The target is a bacterial cytoplasmic protein, or possibly one domain of it: MIESKEVATKISELMLNIGKELNESVFLVQEQCSESEFFIYRRQVGIIMGNILLDVLNPLYEKHADLKPRELK

The starting antibody Fv, numbered sequentially along its heavy (H:) and light (L:) chains: VH: QVQLQQPGAELVKPGTSMKLSCKASGYKFDYTVSHWVKQRPGQGLEWIGMISYYNNLEKYNENFKSKATLTVDKSSSTAYMQFSSLTSEDSAVYYCVRRSTVKGAASHTLAYWGQGTTLTVSS VL: DIVLTQSPASLAVSLGQRATISCRASESLTLFLYGNLHWYQQKPGQPPKLLIFRADNLFSGIPVRFSGSGSRTDFTLTINPVEADDVATYYCHQRVGFPQTFGSGTKLEIK

Folding the sequences together gives this model.
Amino acid sequence: MIESKEVATKISELMLNIGKELNESVFLVQEQCSESEFFIYRRQVGIIMGNILLDVLNPLYEKHADLKPRELK
Amino acid sequence: QVQLQQPGAELVKPGTSMKLSCKASGYKFDYTVSHWVKQRPGQGLEWIGMISYYNNLEKYNENFKSKATLTVDKSSSTAYMQFSSLTSEDSAVYYCVRRSTVKGAASHTLAYWGQGTTLTVSS
Amino acid sequence: DIVLTQSPASLAVSLGQRATISCRASESLTLFLYGNLHWYQQKPGQPPKLLIFRADNLFSGIPVRFSGSGSRTDFTLTINPVEADDVATYYCHQRVGFPQTFGSGTKLEIK
Repeated sequence: MIESKEVATKISELMLNIGKELNESVFLVQEQCSESEFFIYRRQVGIIMGNILLDVLNPLYEKHADLKPRELK
Repeated sequence: QVQLQQPGAELVKPGTSMKLSCKASGYKFDYTVSHWVKQRPGQGLEWIGMISYYNNLEKYNENFKSKATLTVDKSSSTAYMQFSSLTSEDSAVYYCVRRSTVKGAASHTLAYWGQGTTLTVSS
Repeated sequence: DIVLTQSPASLAVSLGQRATISCRASESLTLFLYGNLHWYQQKPGQPPKLLIFRADNLFSGIPVRFSGSGSRTDFTLTINPVEADDVATYYCHQRVGFPQTFGSGTKLEIK
């Protein structure tokens, strides 16, 4: 995955911020949509966040281990 | 800053119905929601439900579905909770609550609380 | 419903010491990296006041002697050092499930 430490840092920050926004979107759906829509959406967001971790963040941190947040260690 | 204004106290007789108000001041976001929380004297907190100012969607804790009806008046920025047939078990403090408006910080947390209305249901 | 079990129900701590309050959830509150558990302080005659959001984030205006930790089902609020102003009841809160629920509360006293 990305060789440049500077670029990897920016992508790590971007992906973690996307994860935070996805987490908050679950609660928007909880507020504005039916309970069944909320539970389905929460599950789908969980899958999306899992793919961000598996496909982007894990390979990135294998190359740049010092960028890995404590929560993933 | 969002401020939520509630009447301080209400005294009512059993068997009556009543409507509690909560007037908000400050900016509104497109997806503003009013939450309501019950606290009996010396007891913990129970979430009653919420209502969206955007689409009037109402959601209730199952324990309160037959007791409370939530409404909003967008023009006055006021949320209401209507009680059906009050009993002494309804005596409590009732808070209206709004989520944080600061994106990304404490978003969707219950950060803004009214001072609460002390409802006393007494013969 | 997601049950939040707080322990202890009450504790007495000397001024300047550390207080530790636990909240255990009947289901995981963690989405990705985000433990969606929140902590509130309530003094008599006042509404609850938000202290910590999403497990370990300090809310604006809250002293740094308050901190939170934990994930999944086990969360901790730490007050260090305890000051006289900290006499209150503390509640944990979640909205990951439906309905939203609060813990039963922990009363903090100065001994």

Every structure and binding outcome here is computed, not measured.

H:Y31 rests against target residues L28 and Q32. Does H:Y31→F bind at least as well as the starting design? It is predicted to match it, so we keep tyrosine. Phenylalanine preserves the packing and the backbone hydrogen bond to Q32, suggesting the hydroxyl is dispensable.

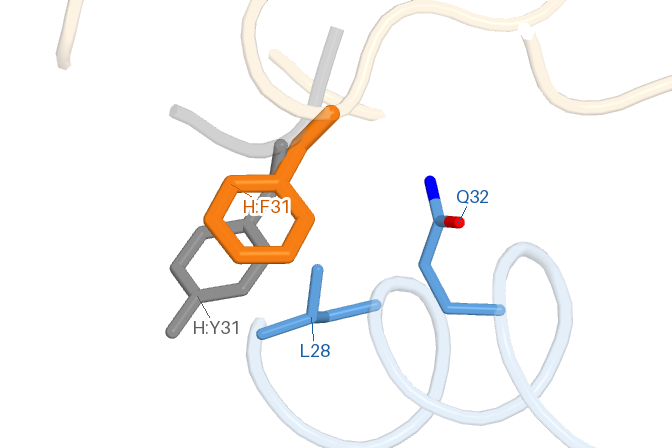
H:Y31→F beside L28 and Q32, with the old side chain gray, the new one orange and the target blue. The close-ups each come from a single predicted structure, whose polar contacts are dashed; the text goes by what most predictions agree on, which may be fewer bonds.

L:V96 touches F27, and its backbone hydrogen-bonds to R42. Could L:V96→L weaken the interaction? Unlikely; it is predicted to strengthen it, and becomes the working design. Leucine keeps those contacts and also lies against R42, so its extra reach probably fills space that valine leaves open.

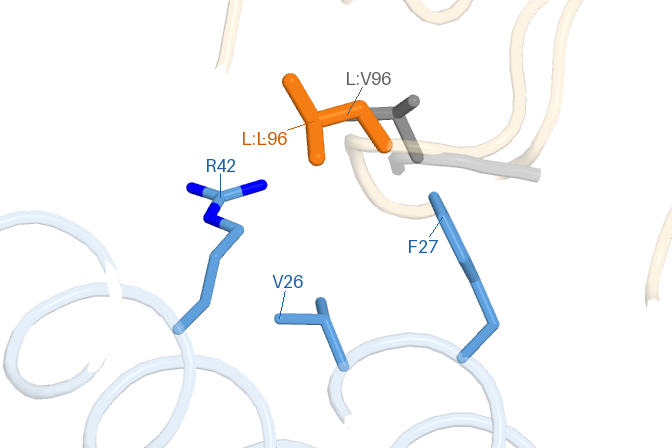
L:V96→L with target V26, F27 and R42.

H:L57 contacts Q32 and C33, H:G104 grazes K20, and L:L31 meets M49. Does H:L57→I + H:G104→K + L:L31→W gain or lose affinity? It loses heavily in the prediction. Tryptophan adds V26, R42 and V45, but isoleucine gives up Q32 and lysine finds no steady partner. Nearby, L:F32 and L:Y34 lose contacts, perhaps crowded by the new ring.

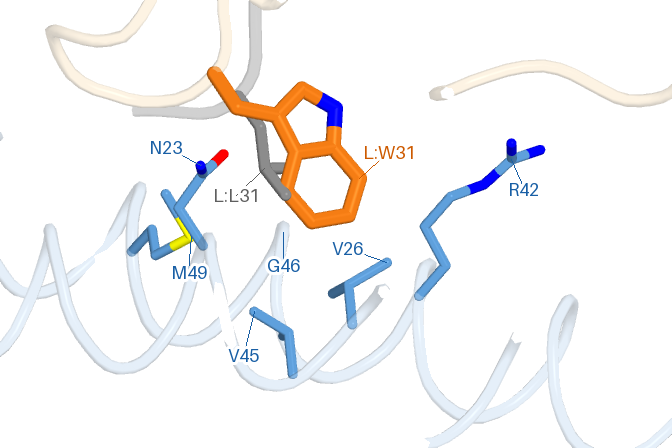
L:L31→W near target V26, R42, V45 and M49.

L:L33 touches E71 and L72. L:Y34 lies along G19, K20, N23 and M49, bonding to the L16 and K20 backbone. L:R95 contacts F27, Q30 and E31. Does L:L33→W + L:Y34→W + L:R95→H keep pace with the working design? Yes, predicted binding is level, and nothing is adopted. L:W33 reaches a hydrophobic patch including L16, M49, I52, L53 and L57. That gain may be offset as L:W34 loses the tyrosine's hydrogen bonds and histidine loses the E31 salt bridge.

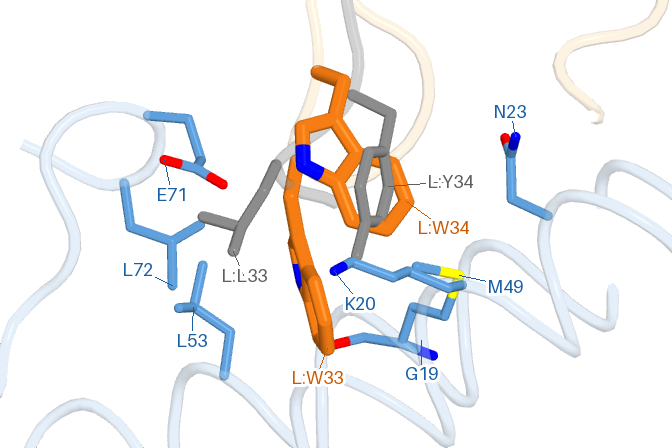
L:L33→W + L:Y34→W among target G19, K20, N23, M49, L53 and L72.

H:S52 hydrogen-bonds to Q32, H:G104 skims K20, and L:F32 occupies that hydrophobic patch. Could H:S52→D + H:G104→K + L:F32→W weaken binding? Unlikely; modelled binding stays similar, and the working design stands. Tryptophan covers the same residues as phenylalanine, so the patch seems to accept either ring. Aspartate drops the Q32 bond, and lysine again goes unpaired.

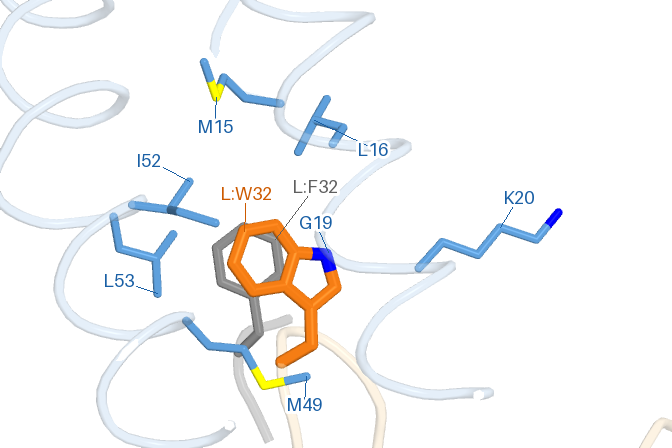
L:F32→W against target L16, G19, M49, I52 and L53.

H:N55 bonds to the Q32 backbone, H:L57 touches Q32 and C33, and L:L96 sits against F27 and R42. Which way does H:N55→Y + H:L57→F + L:L96→E move affinity? Sharply down, by prediction. The complex cannot be placed reliably, so there are no new contacts to read. Bulky rings near Q32 or a charge beside F27 could be responsible.

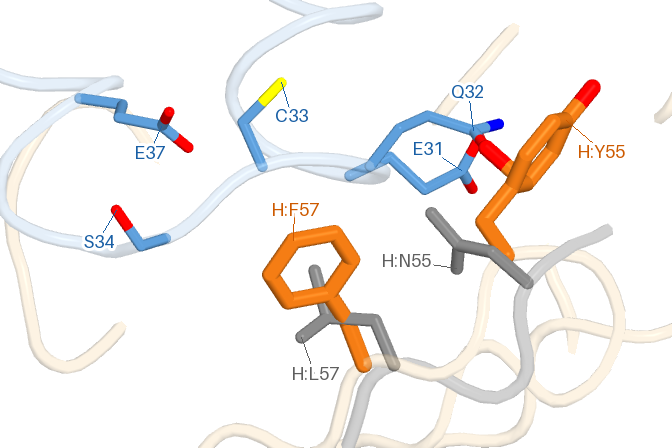
H:N55→Y + H:L57→F near target E31, Q32 and C33.

L:Y34 still spans G19, K20, N23 and M49 and bonds to the target backbone. Does L:Y34→Q equal the working design? No, it is predicted to fall short. Glutamine retains only N23. A flexible amide probably cannot cover this helix face as a broad ring does.

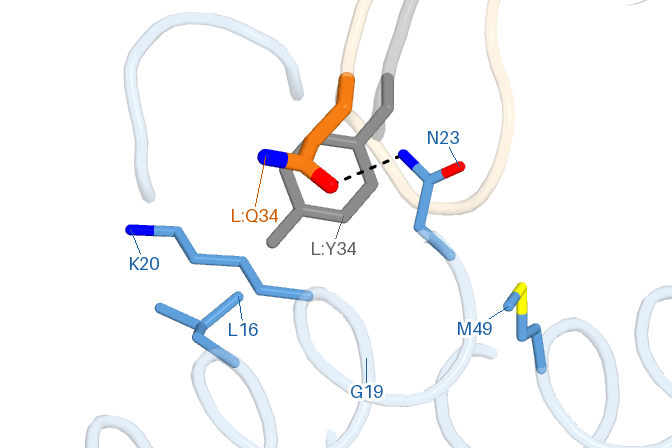
L:Y34→Q with target L16, G19, K20, N23 and M49.

L:N36 hydrogen-bonds to N23 and touches F27. Might L:N36→E loosen the complex? It is predicted to tighten it, and we carry it forward. Glutamate keeps both partners, while L:L31 gains N23 and F27, H:S107 bonds to E24, and L:Y34 loses its backbone bonds. The carboxylate may be a better hydrogen-bond acceptor for N23, though the contacts leave the cause open.

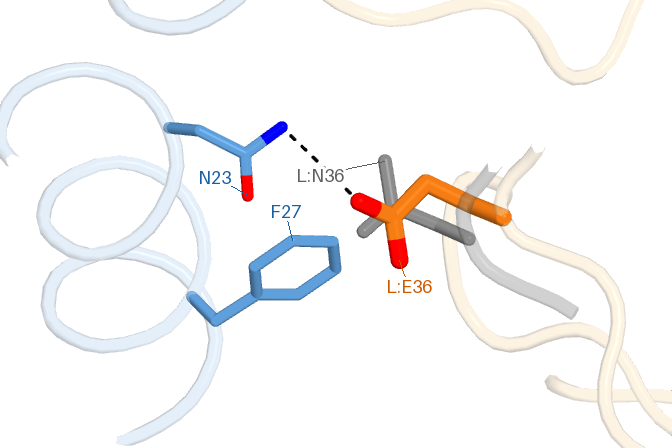
L:N36→E beside target N23 and F27.

L:F32 sits in the hydrophobic patch, L:Y34 touches K20, N23 and E71, and L:R54 bonds to N23 and pairs with E24. Is affinity gained or lost with L:F32→M + L:Y34→H + L:R54→Y? The predicted loss is large. Methionine covers less of the patch, histidine holds only K20, and tyrosine cannot replace the salt bridge. Thinner packing and lost charge pairing may both contribute.

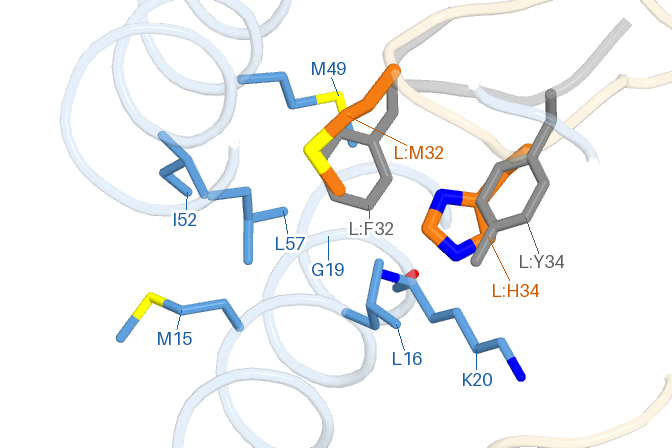
L:F32→M + L:Y34→H near target L16, K20, M49 and I52.

L:Q100 has no consistent target contact. Can L:Q100→R hold the working design's level? No, predicted binding is weaker. Arginine only brushes Q30, while H:M50 and L:R95 lose contacts with that residue. It may disturb its neighbors without offering anything in return.

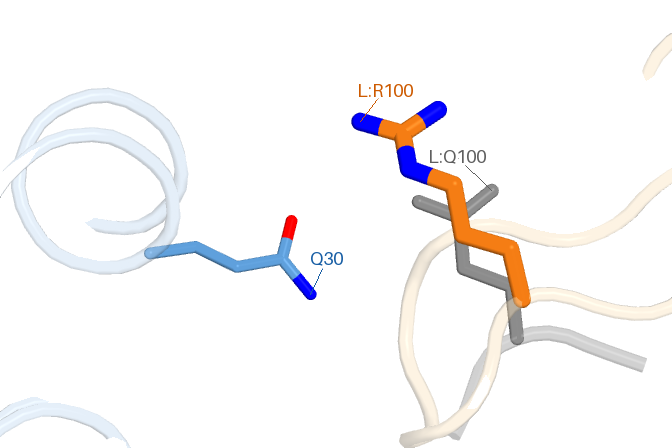
L:Q100→R near target Q30.

L:L33 still touches E71 and L72. Could L:L33→W alone weaken the interaction? Unlikely; the prediction is about the same, so leucine stays. Tryptophan again spreads across the hydrophobic patch and bonds to the M49 backbone. Yet L:L31 loses N23 and V26, so the loop may be trading contacts as much as adding them.

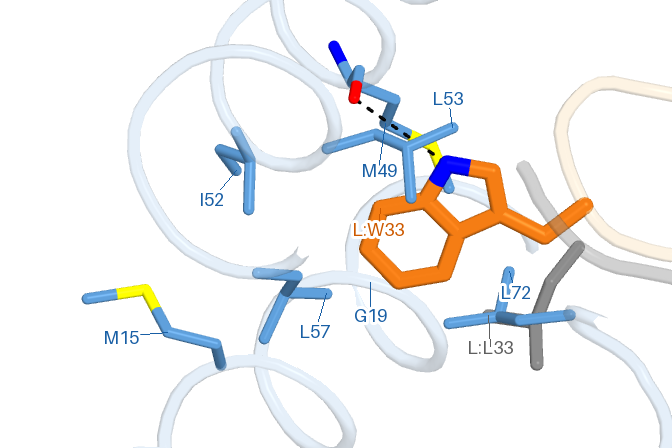
L:L33→W among target M49, I52, L53, L57 and L72.

L:F32 fills the patch, L:Y34 meets K20, N23 and E71, and L:D56 pairs with R70. Does L:F32→L + L:Y34→F + L:D56→G raise or lower affinity? It lowers predicted affinity. Leucine shifts toward L22, N23 and V45, phenylalanine keeps only K20, and glycine forfeits the salt bridge. Any of these could account for the decline.

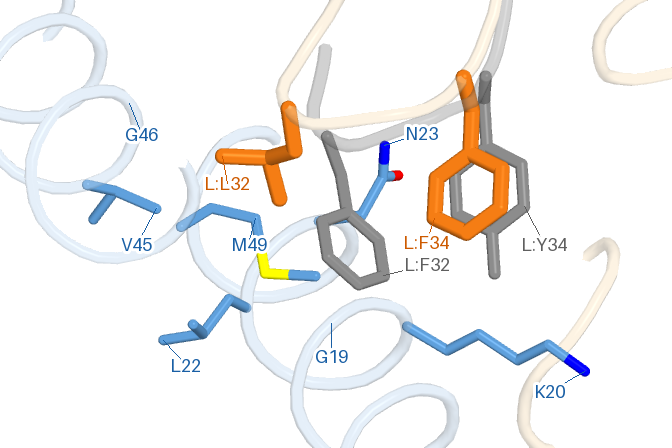
L:F32→L + L:Y34→F around target K20, L22, N23, V45 and M49.

H:Y31 now touches L28, L:L33 meets E71 and L72, and L:N57 hydrogen-bonds to R70. Does H:Y31→F + L:L33→W + L:N57→D clear the working design's bar? Yes, it is predicted to surpass it, and takes its place. The pose shifts: phenylalanine engages Q32, tryptophan occupies the patch, aspartate approaches K20, and H:R99 pairs with E24. The first two mutations were neutral separately, which points to the aspartate or to the combination.

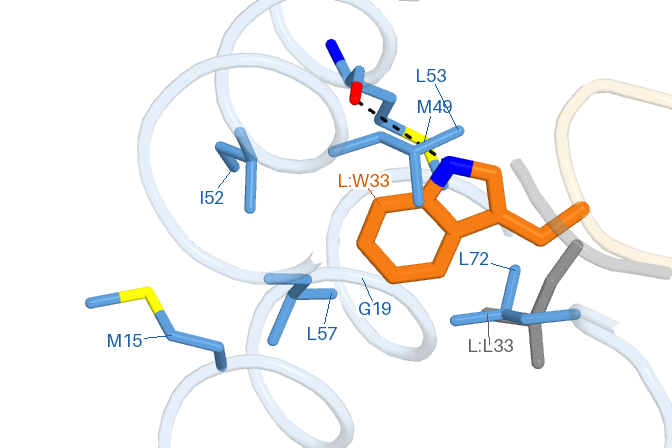
L:L33→W with target G19, M49, I52, L53 and L72.

H:K59 bonds to the Q30 and C33 backbone, H:H108 grazes E24, and L:E36 holds N23 and F27. Could H:K59→L + H:H108→K + L:E36→V weaken binding? Yes, the predicted drop is steep. Lysine lies against E24 without forming a salt bridge, and H:R99 loses its own. Leucine and valine cannot make side-chain hydrogen bonds, so the missing links to Q30, C33 and N23 are plausible causes.

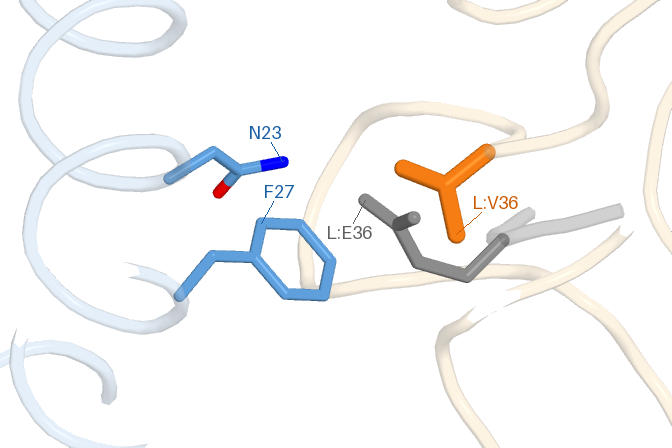
L:E36→V next to target N23 and F27.

H:N55 bonds to the Q32 backbone, H:A106 has no steady contact, and L:R95 engages E24, F27 and Q30. Does H:N55→T + H:A106→G + L:R95→P gain or lose affinity? It gains predicted affinity and is adopted. Threonine binds both the backbone and side chain of Q32, and proline keeps only F27. The backbones of H:G104, H:A105 and H:G106 now hydrogen-bond to E24. Glycine's flexibility may let the loop take over E24 from the arginines, though these mutations are not tested separately.

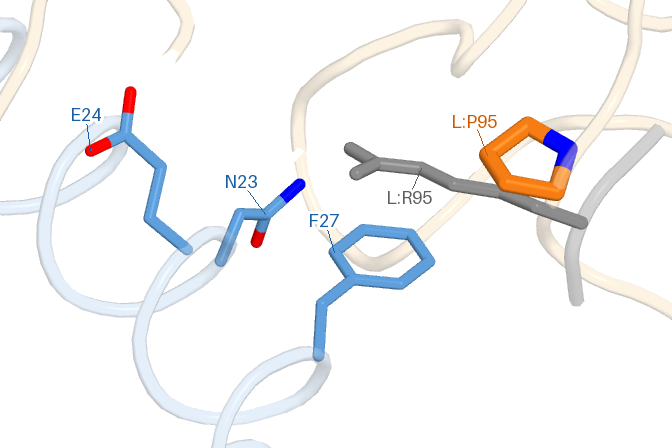
L:R95→P beside target N23, E24 and F27.

This variant is the best overall, with a confidently modelled interface and much stronger predicted binding than the start. It carries H:Y31→F + H:N55→T + H:A106→G + L:L33→W + L:N36→E + L:N57→D + L:R95→P + L:V96→L.

Its sequence is: VH: QVQLQQPGAELVKPGTSMKLSCKASGYKFDFTVSHWVKQRPGQGLEWIGMISYYTNLEKYNENFKSKATLTVDKSSSTAYMQFSSLTSEDSAVYYCVRRSTVKGAGSHTLAYWGQGTTLTVSS VL: DIVLTQSPASLAVSLGQRATISCRASESLTLFWYGELHWYQQKPGQPPKLLIFRADDLFSGIPVRFSGSGSRTDFTLTINPVEADDVATYYCHQPLGFPQTFGSGTKLEIK

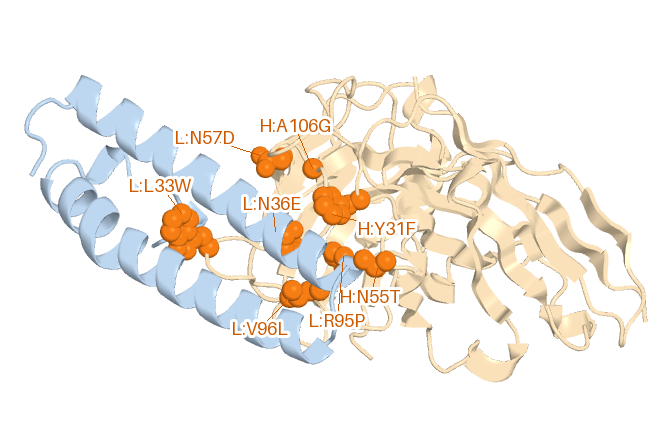
The final complex, target pale blue and binder pale orange, with mutated side chains as orange spheres.

So what does this target want? The predictions favor aromatic side chains at L:32 to L:34. In the final pose, L:W33 covers the patch around L16, M49, I52, L53 and L57, with L:F32 beside it on V45 and M49 and L:Y34 along G19 and K20. Target F27 takes nonpolar packing from L:L31, L:P95 and L:L96, with leucine preferred to valine at L:96.

The polar surface calls for matched partners: glutamate at L:36 for N23, L:D57 for K20, L:R54 and the heavy-chain loop backbone for E24, H:R99 for E31, H:K59 for the Q30 backbone, and small hydroxyl side chains at H:52 and H:55 for Q32.

The predictions argue against glutamine at L:34 and arginine at L:100. More tentatively, since these changes come in groups, they discourage removing the ring at L:32, adding bulk at L:31, H:55 or H:57, putting a charge at L:96, and stripping the polar groups from L:36, L:56 or H:59.